The target was a helix-hairpin-helix DNA-binding motif class 1 domain-containing protein from Pseudomonadota.

Target sequence: MASTRERASTREKTSTTNKAPTKKTLKAVKVNQATWQELAQSLPGIGEKRARAIVDYRKKNGKFKKADDLLNIPGIGEKILREMKPYLKI

Starting antibody Fv, with its heavy (H:) and light (L:) chains each numbered sequentially: VH: EVQLVESGGGVVQPGGSLRLSCVASGFTFSKTGMNWVRQAPGKGLEWVAFVGYDGSKKYYAESVRGRFTISRDDSKNTVFLQMDSLRPEDTAIYYCAKEPDLDSDSDSDYYFEHWGQGTLVTVSS VL: QSALTQPASVSGSPGQSITISCTGTSSDNLEYAEFSWYRQHPGEAPKAIIFDDSKRPSGISNRFSGSKFGNTASLTISGLQAEDEADYYCAAFINIKRILFGGGTKVTVL

Here is the predicted structure of the unmutated complex.
């Protein structure tokens, strides 16, 4: 019997280990280009109302230049900004 | 458990100065934005000032900009309101109010979660 | 001006429901604003009862509900009780830099 064929069960530890991409599958969103649906899907603390506010703000006031510019959006205070920063591309 | 205790109110003449203090306990002060809100006698509430959790962001109502300065000292769990060039219109009870802290699990937004008992400022000649 | 308009007073009998309105002066400026509501008993500090238009802080009875339509926020108190007699203030959070309060509504319970 060729039982020198090592069980993939040793490899089961490797298959259960997450060796996937070093970054989370590019969940970051381009805040100046994204639709409100993409913003709501990608940004923690951002539902439809806040996502539409972001889009309307940039249409009226121009592109965001830094993350702190999002403090101008209703409902986006320090807590939500801190939570969403890892998911932003400006 | 959350407590906010204001002090430093009193009677001053127009043009005078006062410094209010608000001592906080029962929450992580260094992760919490703080506000002052005032209420003139027999009147409603008016937002006055905000200081962010790390002290880097400070915002003021137009009625007090240039005259009032908000600050915080995290080593003393205290927020301050320096009030200069006081006017009769500044007569009010001044409340200290906290926002939800940065680490709360709530999807809560920006609101005045807890309030102190207030301290009375009277500006009259 | 930037003030929010509330009725000066609202009254009801125990067990009834009442609704307090809070209306801004410009619908476009308040479409995305987030509303909160505060109750103040005589001689006491305000207490948060509603935030983010309709959410209740921990410990607030589900007799209190909030809603928003257009430029108007509403607070409804169902099952009115004597302890609900107080002043009620709405607030609109335009953003972190600009917060507006309504003038307040005195609720009277028969």
């Amino acid at each position: 019997m060729a039982s020198t064929r090592e069980r993939a069960s040793t490899r089961e530890k490797t298959s259960t280990t997450n060796k996937a991409p070093t970054k989370k599958t590019l969940k970051a969103v381009k805040v100046n280009q994204a639709t409100w649906q993409e913003l709501a899907q990608s940004l923690p603390g951002i539902g439809e109302k806040r996502a539409r506010a972001i889009v309307d703000y940039r249409k009226k006031n121009g592109k965001f230049k830094k993350a702190d510019d999002l403090l101008n959006i209703p409902g986006i205070g320090e807590k939500i900004l801190r939570e969403m920063k890892p998911y932003l591309k400006i | 458990e959350v407590q906010l205790v204001e002090s430093g109110g009193g009677v001053v003449q127009p043009g005078g100065s006062l410094r209010l203090s608000c001592v906080a306990s029962g929450f992580t002060f260094s992760k919490t934005g703080m506000n002052w809100v005032r209420q003139a006698p027999g009147k409603g509430l008016e937002w006055v000032a905000f200081v962010g959790y790390d002290g880097s962001k400070k915002y003021y109502a137009e009625s007090v900009r240039g005259r009032f300065t908000i600050s915080r000292d995290d080593s003393k769990n205290t927020v301050f309101l320096q009030m200069d060039s006081l006017r009769p219109e500044d007569t009010a009870i001044y409340y200290c109010a906290k926002e939800p802290d940065l680490d709360s699990d709530s999807d809560s937004d920006y609101y005045f979660e807890h309030w102190g008992q207030g301290t009375l400022v009277t500006v009259s000649s | 001006q930037s003030a929010l308009t509330q009725p000066a007073s609202v009254s009801g009998s125990p067990g009834q429901s009442i609704t307090i309105s809070c209306t801004g002066t410009s619908s476009d400026n308040l479409e995305y604003a987030e509303f909160s509501w505060y109750r103040q008993h005589p001689g006491e500090a305000p207490k948060a009862i509603i935030f983010d238009d309709s959410k209740r802080p921990s410990g607030i009875s589900n007799r209190f509900s909030g809603s928003k339509f257009g430029n108007t926020a509403s607070l409804t108190i169902s099952g009115l009780q004597a302890e609900d007699e107080a002043d009620y203030y709405c607030a609109a959070f335009i953003n972190i830099k600009r917060i507006l309060f309504g003038g307040g509504t005195k609720v009277t319970v028969l």

All structures and binding outcomes described here were computed, not measured.

The first design carried H:G52P, in CDR-H2, and the call was far worse predicted binding. Glycine had only grazed the target's Glu78, whereas proline pressed against it. The binder shifted, and neighbouring H:Tyr53 lost both its packing and its backbone hydrogen bond with Glu78. New hydrogen bonds from H:Tyr59 and H:Tyr110 apparently did not compensate.

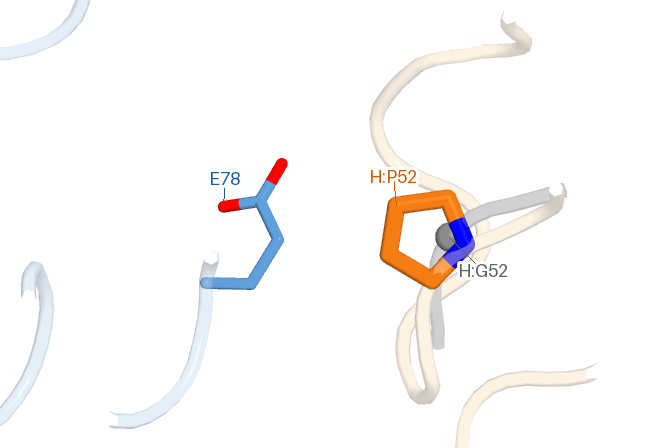
H:G52P beside target Glu78, with the old residue in gray, the new in orange and the target in blue. Dashes in these pictures mark polar contacts in a single prediction; a bond that most other predictions lack is treated as absent in the text.

Owing to H:F50Y and H:G52K together, the modelled complex weakened. H:Tyr50 remained as marginal a contact as the phenylalanine, while H:Lys52 and H:Lys57 formed salt bridges with target Glu78. H:Tyr53 again lost its hold on that residue, which suggested that the original fit of CDR-H2 mattered more than added charge pairing.

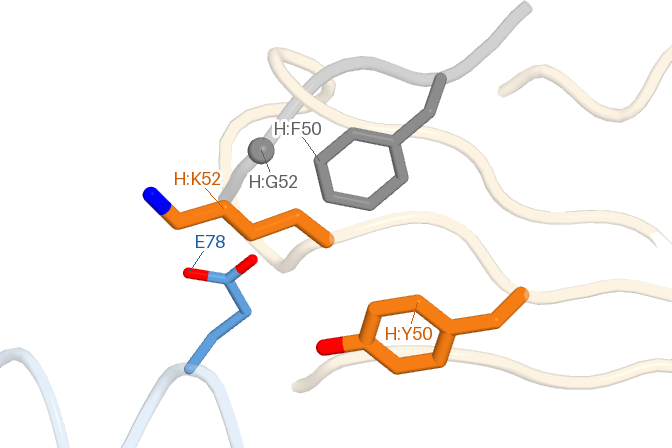
H:G52K and H:F50Y near target Glu78.

For H:Y59E, also in CDR-H2, the call was that predicted binding went down. The tyrosine had brushed target Leu71, and the glutamate found no lasting partner. So small a change in contacts did not readily explain the loss.

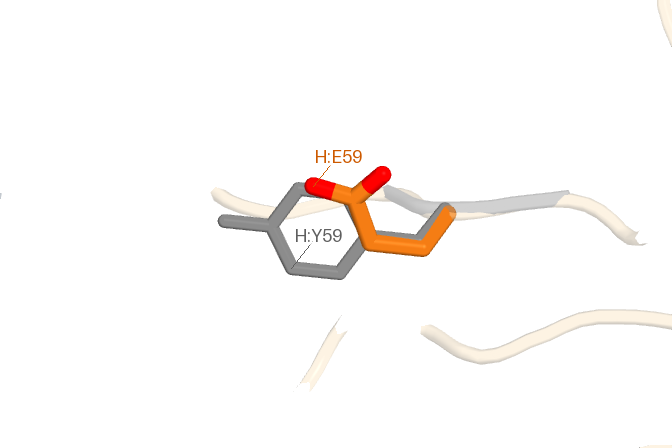
H:Y59E, with the earlier binder laid onto the new pose and no target residue near enough to draw.

The CDR-H3 pair H:D107F and H:Y110E left the antibody a stronger predicted binder. Neither original residue had engaged the target steadily. In the shifted pose, H:Phe107 lay against target Pro44, Gly45, Lys79, Ile80 and Glu83, and its backbone hydrogen-bonded to Arg50. H:Glu110 bonded to the backbone of target Gly75, and L:Asn95 to that of Asn72. Either ring burial or backbone recognition could have supplied the gain, and both substitutions entered the working design.

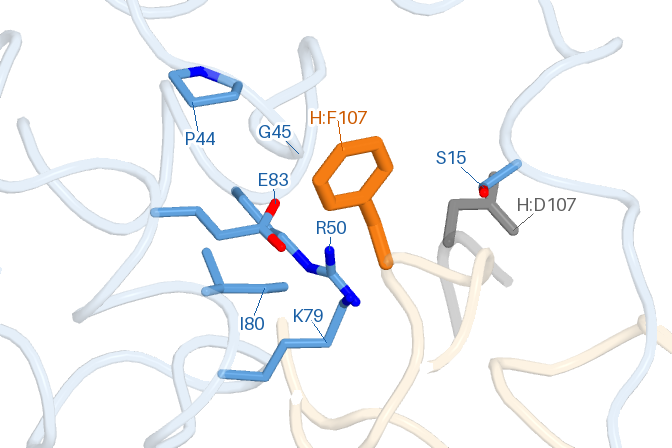
H:D107F among target Pro44, Gly45, Arg50, Lys79, Ile80 and Glu83, with the earlier binder laid onto the new pose.

Introducing H:S104T in CDR-H3 and L:E34K in CDR-L1 was predicted to lower binding sharply. Threonine kept the serine's backbone hydrogen bond to target Lys79, but lysine replaced a salt bridge to target Arg50 with a meeting of positive charges. H:Phe107 also lost target Pro44, and H:Glu110 its bond to Gly75. Charge reversal was the likelier cause, though it was not tested alone.

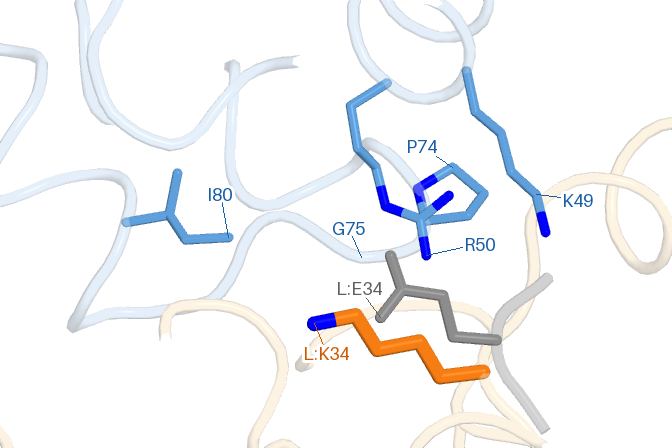
L:E34K near target Lys49, Arg50, Pro74, Gly75 and Ile80.

The next design combined H:D105W and H:E113L in CDR-H3, and the call was no real difference in predicted binding. H:Asp105 had skimmed target Arg11, the tryptophan merely skimmed Lys79, and H:113 had no stable contact in either form. The working design was kept.

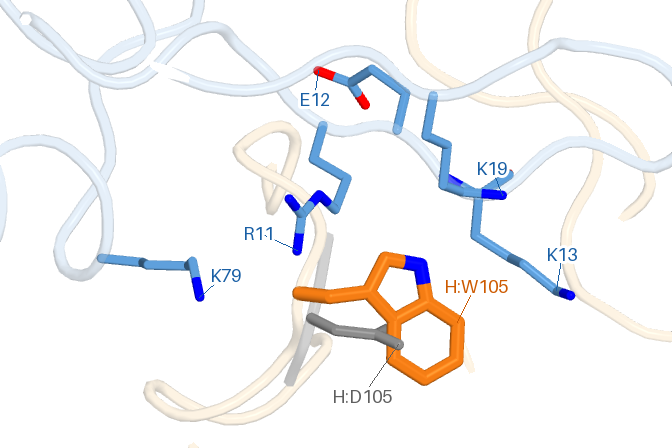
H:D105W with target Arg11, Glu12, Lys13, Lys19 and Lys79.

Owing to H:D109E, in CDR-H3, the modelled complex strengthened. Aspartate had hydrogen-bonded to the backbone of target Lys79. Glutamate, longer by a methylene, reached the backbones of Glu78, Lys79 and Ile80 and rested against Gly77 as well as Lys79. A target helix begins here, and the free amide groups of a first turn are natural partners for a carboxylate, which probably explained the value of the extra reach. The substitution was carried forward.

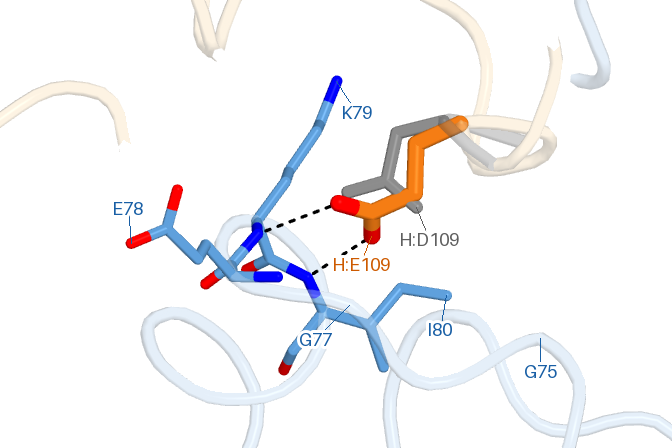
H:D109E beside target Gly75, Gly77, Glu78, Lys79 and Ile80.

For H:G52S with H:F107L, the computed call was that binding fell. Serine, like glycine, scarcely met target Glu78. Leucine preserved the backbone bond to target Arg50, but of the surface the ring had covered it retained only Gly45. Lost packing was a plausible cause, although a cost from the serine could not be excluded.

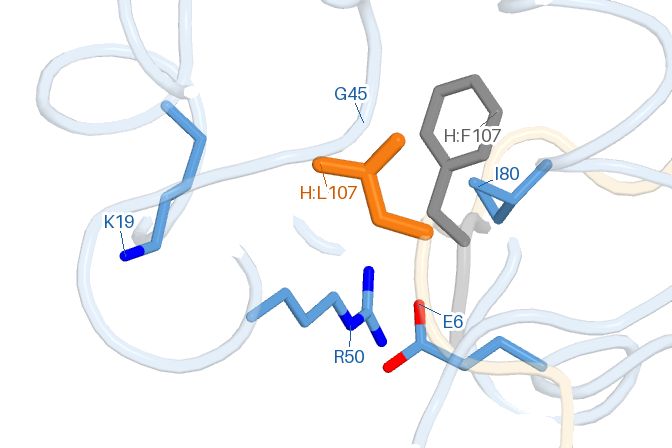
H:F107L near target Gly45, Arg50 and Ile80, with the earlier binder laid onto the new pose.

H:K57L in CDR-H2 and L:K97P in CDR-L3 left the antibody a much weaker predicted binder. H:Lys57 had formed a salt bridge with target Asp68 and leaned on Leu71, while L:Lys97 had hydrogen-bonded to Asn72. Neither new side chain could make those polar interactions, but the design could not be placed reliably on the target, so its contacts remained unknown.

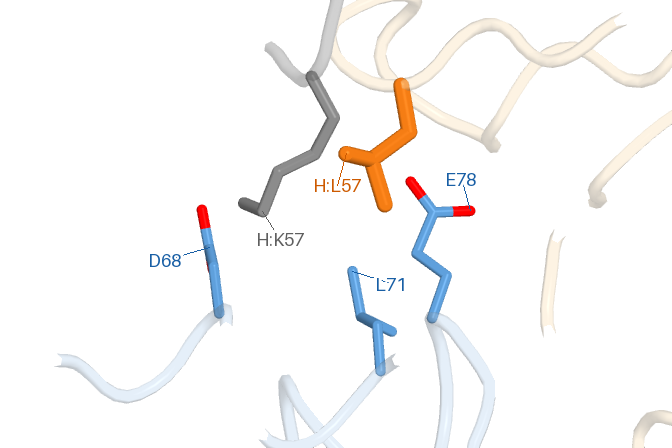
H:K57L with target Asp68, Leu71 and Glu78.

Introducing H:G52Y and H:F107R was expected to lower binding greatly. Again no dependable arrangement of the complex emerged. Tyrosine may have crowded the space beside target Glu78, and arginine may have been repelled near target Arg50 and Lys79, where the phenyl ring had sat.

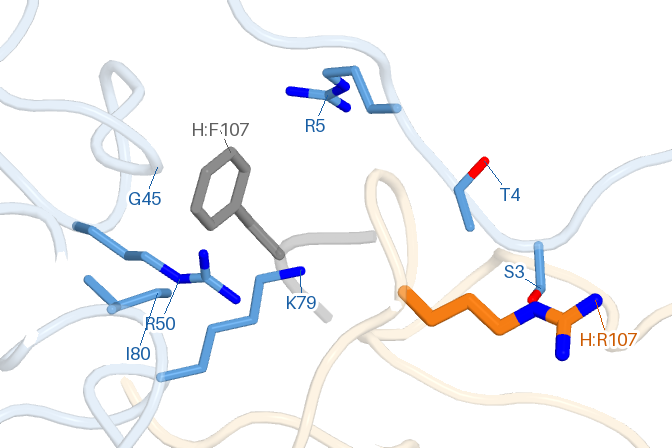
H:F107R laid onto the earlier design's pose, near target Gly45, Arg50, Lys79 and Ile80.

For H:K57I alone, the call was far worse predicted binding. The salt bridge to target Asp68 and the contact with Leu71 disappeared, and isoleucine settled against Glu78 in a shifted pose. This site appeared to need the length and charge of lysine, in keeping with the earlier design containing leucine.

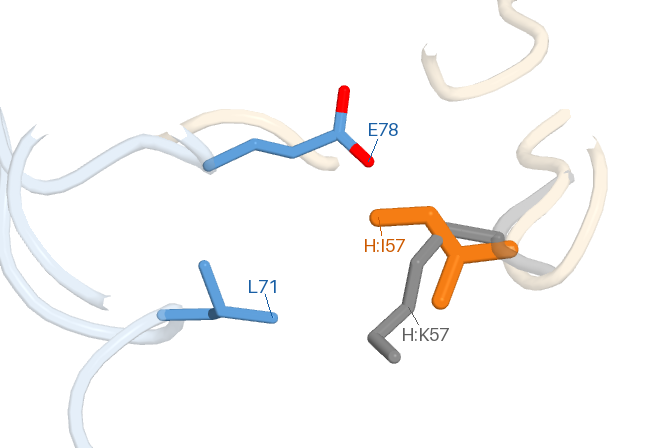
H:K57I near target Leu71 and Glu78, with the earlier binder laid onto the new pose.

With L:Y32F, in CDR-L1, the modelled complex stayed about as stable as before. Phenylalanine gave up the hydrogen bond to target Asp56 but kept the ring's contacts with Lys49, Arg52, Ala53, Asp56 and Pro74. The hydroxyl therefore seemed dispensable, although the working design retained tyrosine.

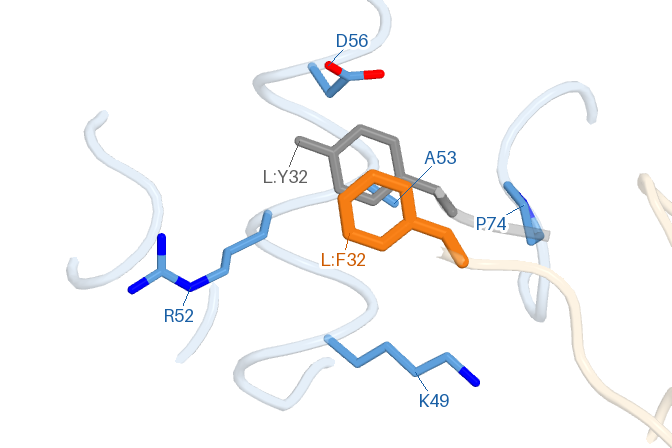
L:Y32F with target Lys49, Arg52, Ala53, Asp56 and Pro74.

The call for H:E99Q, in CDR-H3, was that predicted binding went up. Neither residue touched the target steadily, but the pose adjusted and H:Phe50 closed against target Glu78. H:Glu99 had approached Glu78 in the design carrying H:D105W and H:E113L, so removing its charge may have eased a repulsion, though the contacts did not establish this. Glutamine joined the working design.

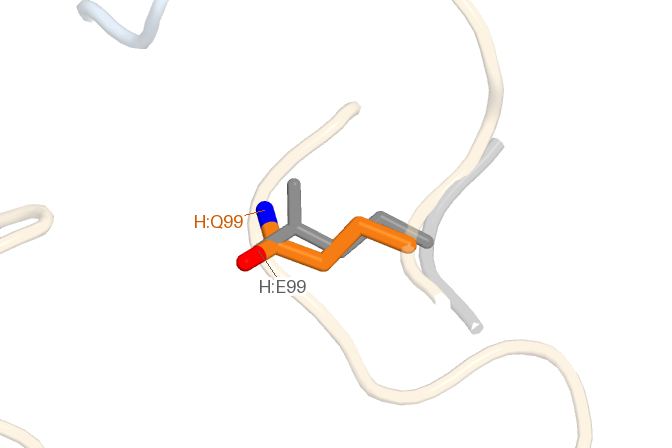
H:E99Q, with no target residue near enough to draw.

H:G33N in CDR-H1, together with H:F107Y, left the antibody a weaker predicted binder. Asparagine stayed at the fringe of target Glu78, while tyrosine kept the phenylalanine's contacts and added a hydrogen bond to target Glu83. Around Glu78, however, H:Phe50 and H:Leu102 lost their packing and H:Tyr53 its backbone bond, even as H:Lys57 gained a salt bridge. Either substitution could have been responsible.

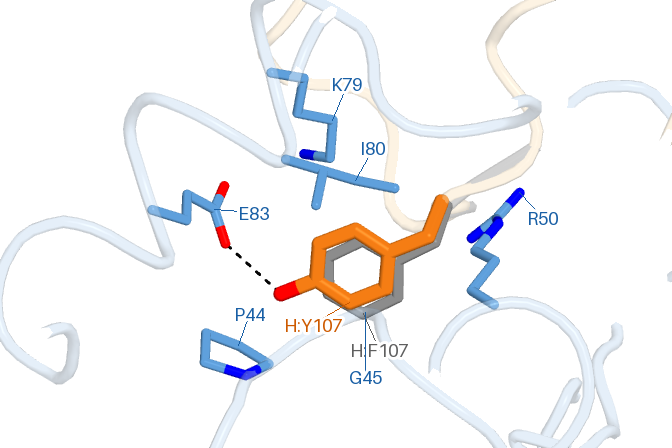
H:F107Y among target Pro44, Gly45, Arg50, Lys79, Ile80 and Glu83, with the earlier binder laid onto the new pose.

Introducing L:Y32L was predicted to lower binding. Of the broad target patch beneath the tyrosine, leucine reached only Ala53. Since phenylalanine had been tolerated, the flat aromatic face was probably what mattered.

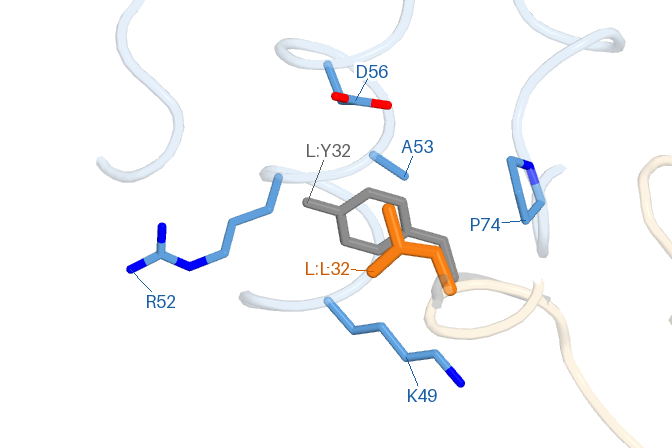
L:Y32L with target Lys49, Arg52, Ala53, Asp56 and Pro74.

The best design overall carried H:E99Q, H:D107F, H:D109E and H:Y110E, all in CDR-H3. Its predicted binding was far better than that of the starting antibody, and its interface was modelled with confidence.

Final sequences: VH: EVQLVESGGGVVQPGGSLRLSCVASGFTFSKTGMNWVRQAPGKGLEWVAFVGYDGSKKYYAESVRGRFTISRDDSKNTVFLQMDSLRPEDTAIYYCAKQPDLDSDSFSEEYFEHWGQGTLVTVSS VL: QSALTQPASVSGSPGQSITISCTGTSSDNLEYAEFSWYRQHPGEAPKAIIFDDSKRPSGISNRFSGSKFGNTASLTISGLQAEDEADYYCAAFINIKRILFGGGTKVTVL

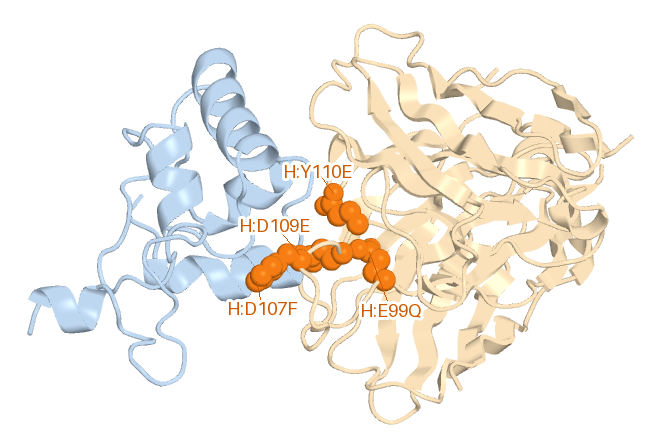
The final complex, with the target in pale blue, the binder in pale orange and the substituted side chains as orange spheres.

The predictions favored a binder that met this target's exposed backbone with carboxylates and covered its packing surfaces with rings. Glutamate at H:109 suited the start of the target helix at Glu78 to Ile80, while phenylalanine at H:107 and glutamate at H:110 were favored as a pair, the ring lying by Pro44 and Ile80 and the acid by Gly75. L:32 preferred an aromatic side chain, with or without a hydroxyl. Charge was best matched locally, with lysine at H:57 facing target Asp68, neutral glutamine at H:99, and probably glutamate at L:34 facing target Arg50.

They disfavored aliphatic replacements at H:57 and L:32, and glutamate at H:59. Every design that replaced H:Gly52 or H:Phe107 also fared worse, although only H:G52P was tested alone. New salt bridges to target Glu78 never accompanied an improvement, so the predictions favored preserving the fit of H:Phe50, H:Tyr53 and H:Leu102 around that residue.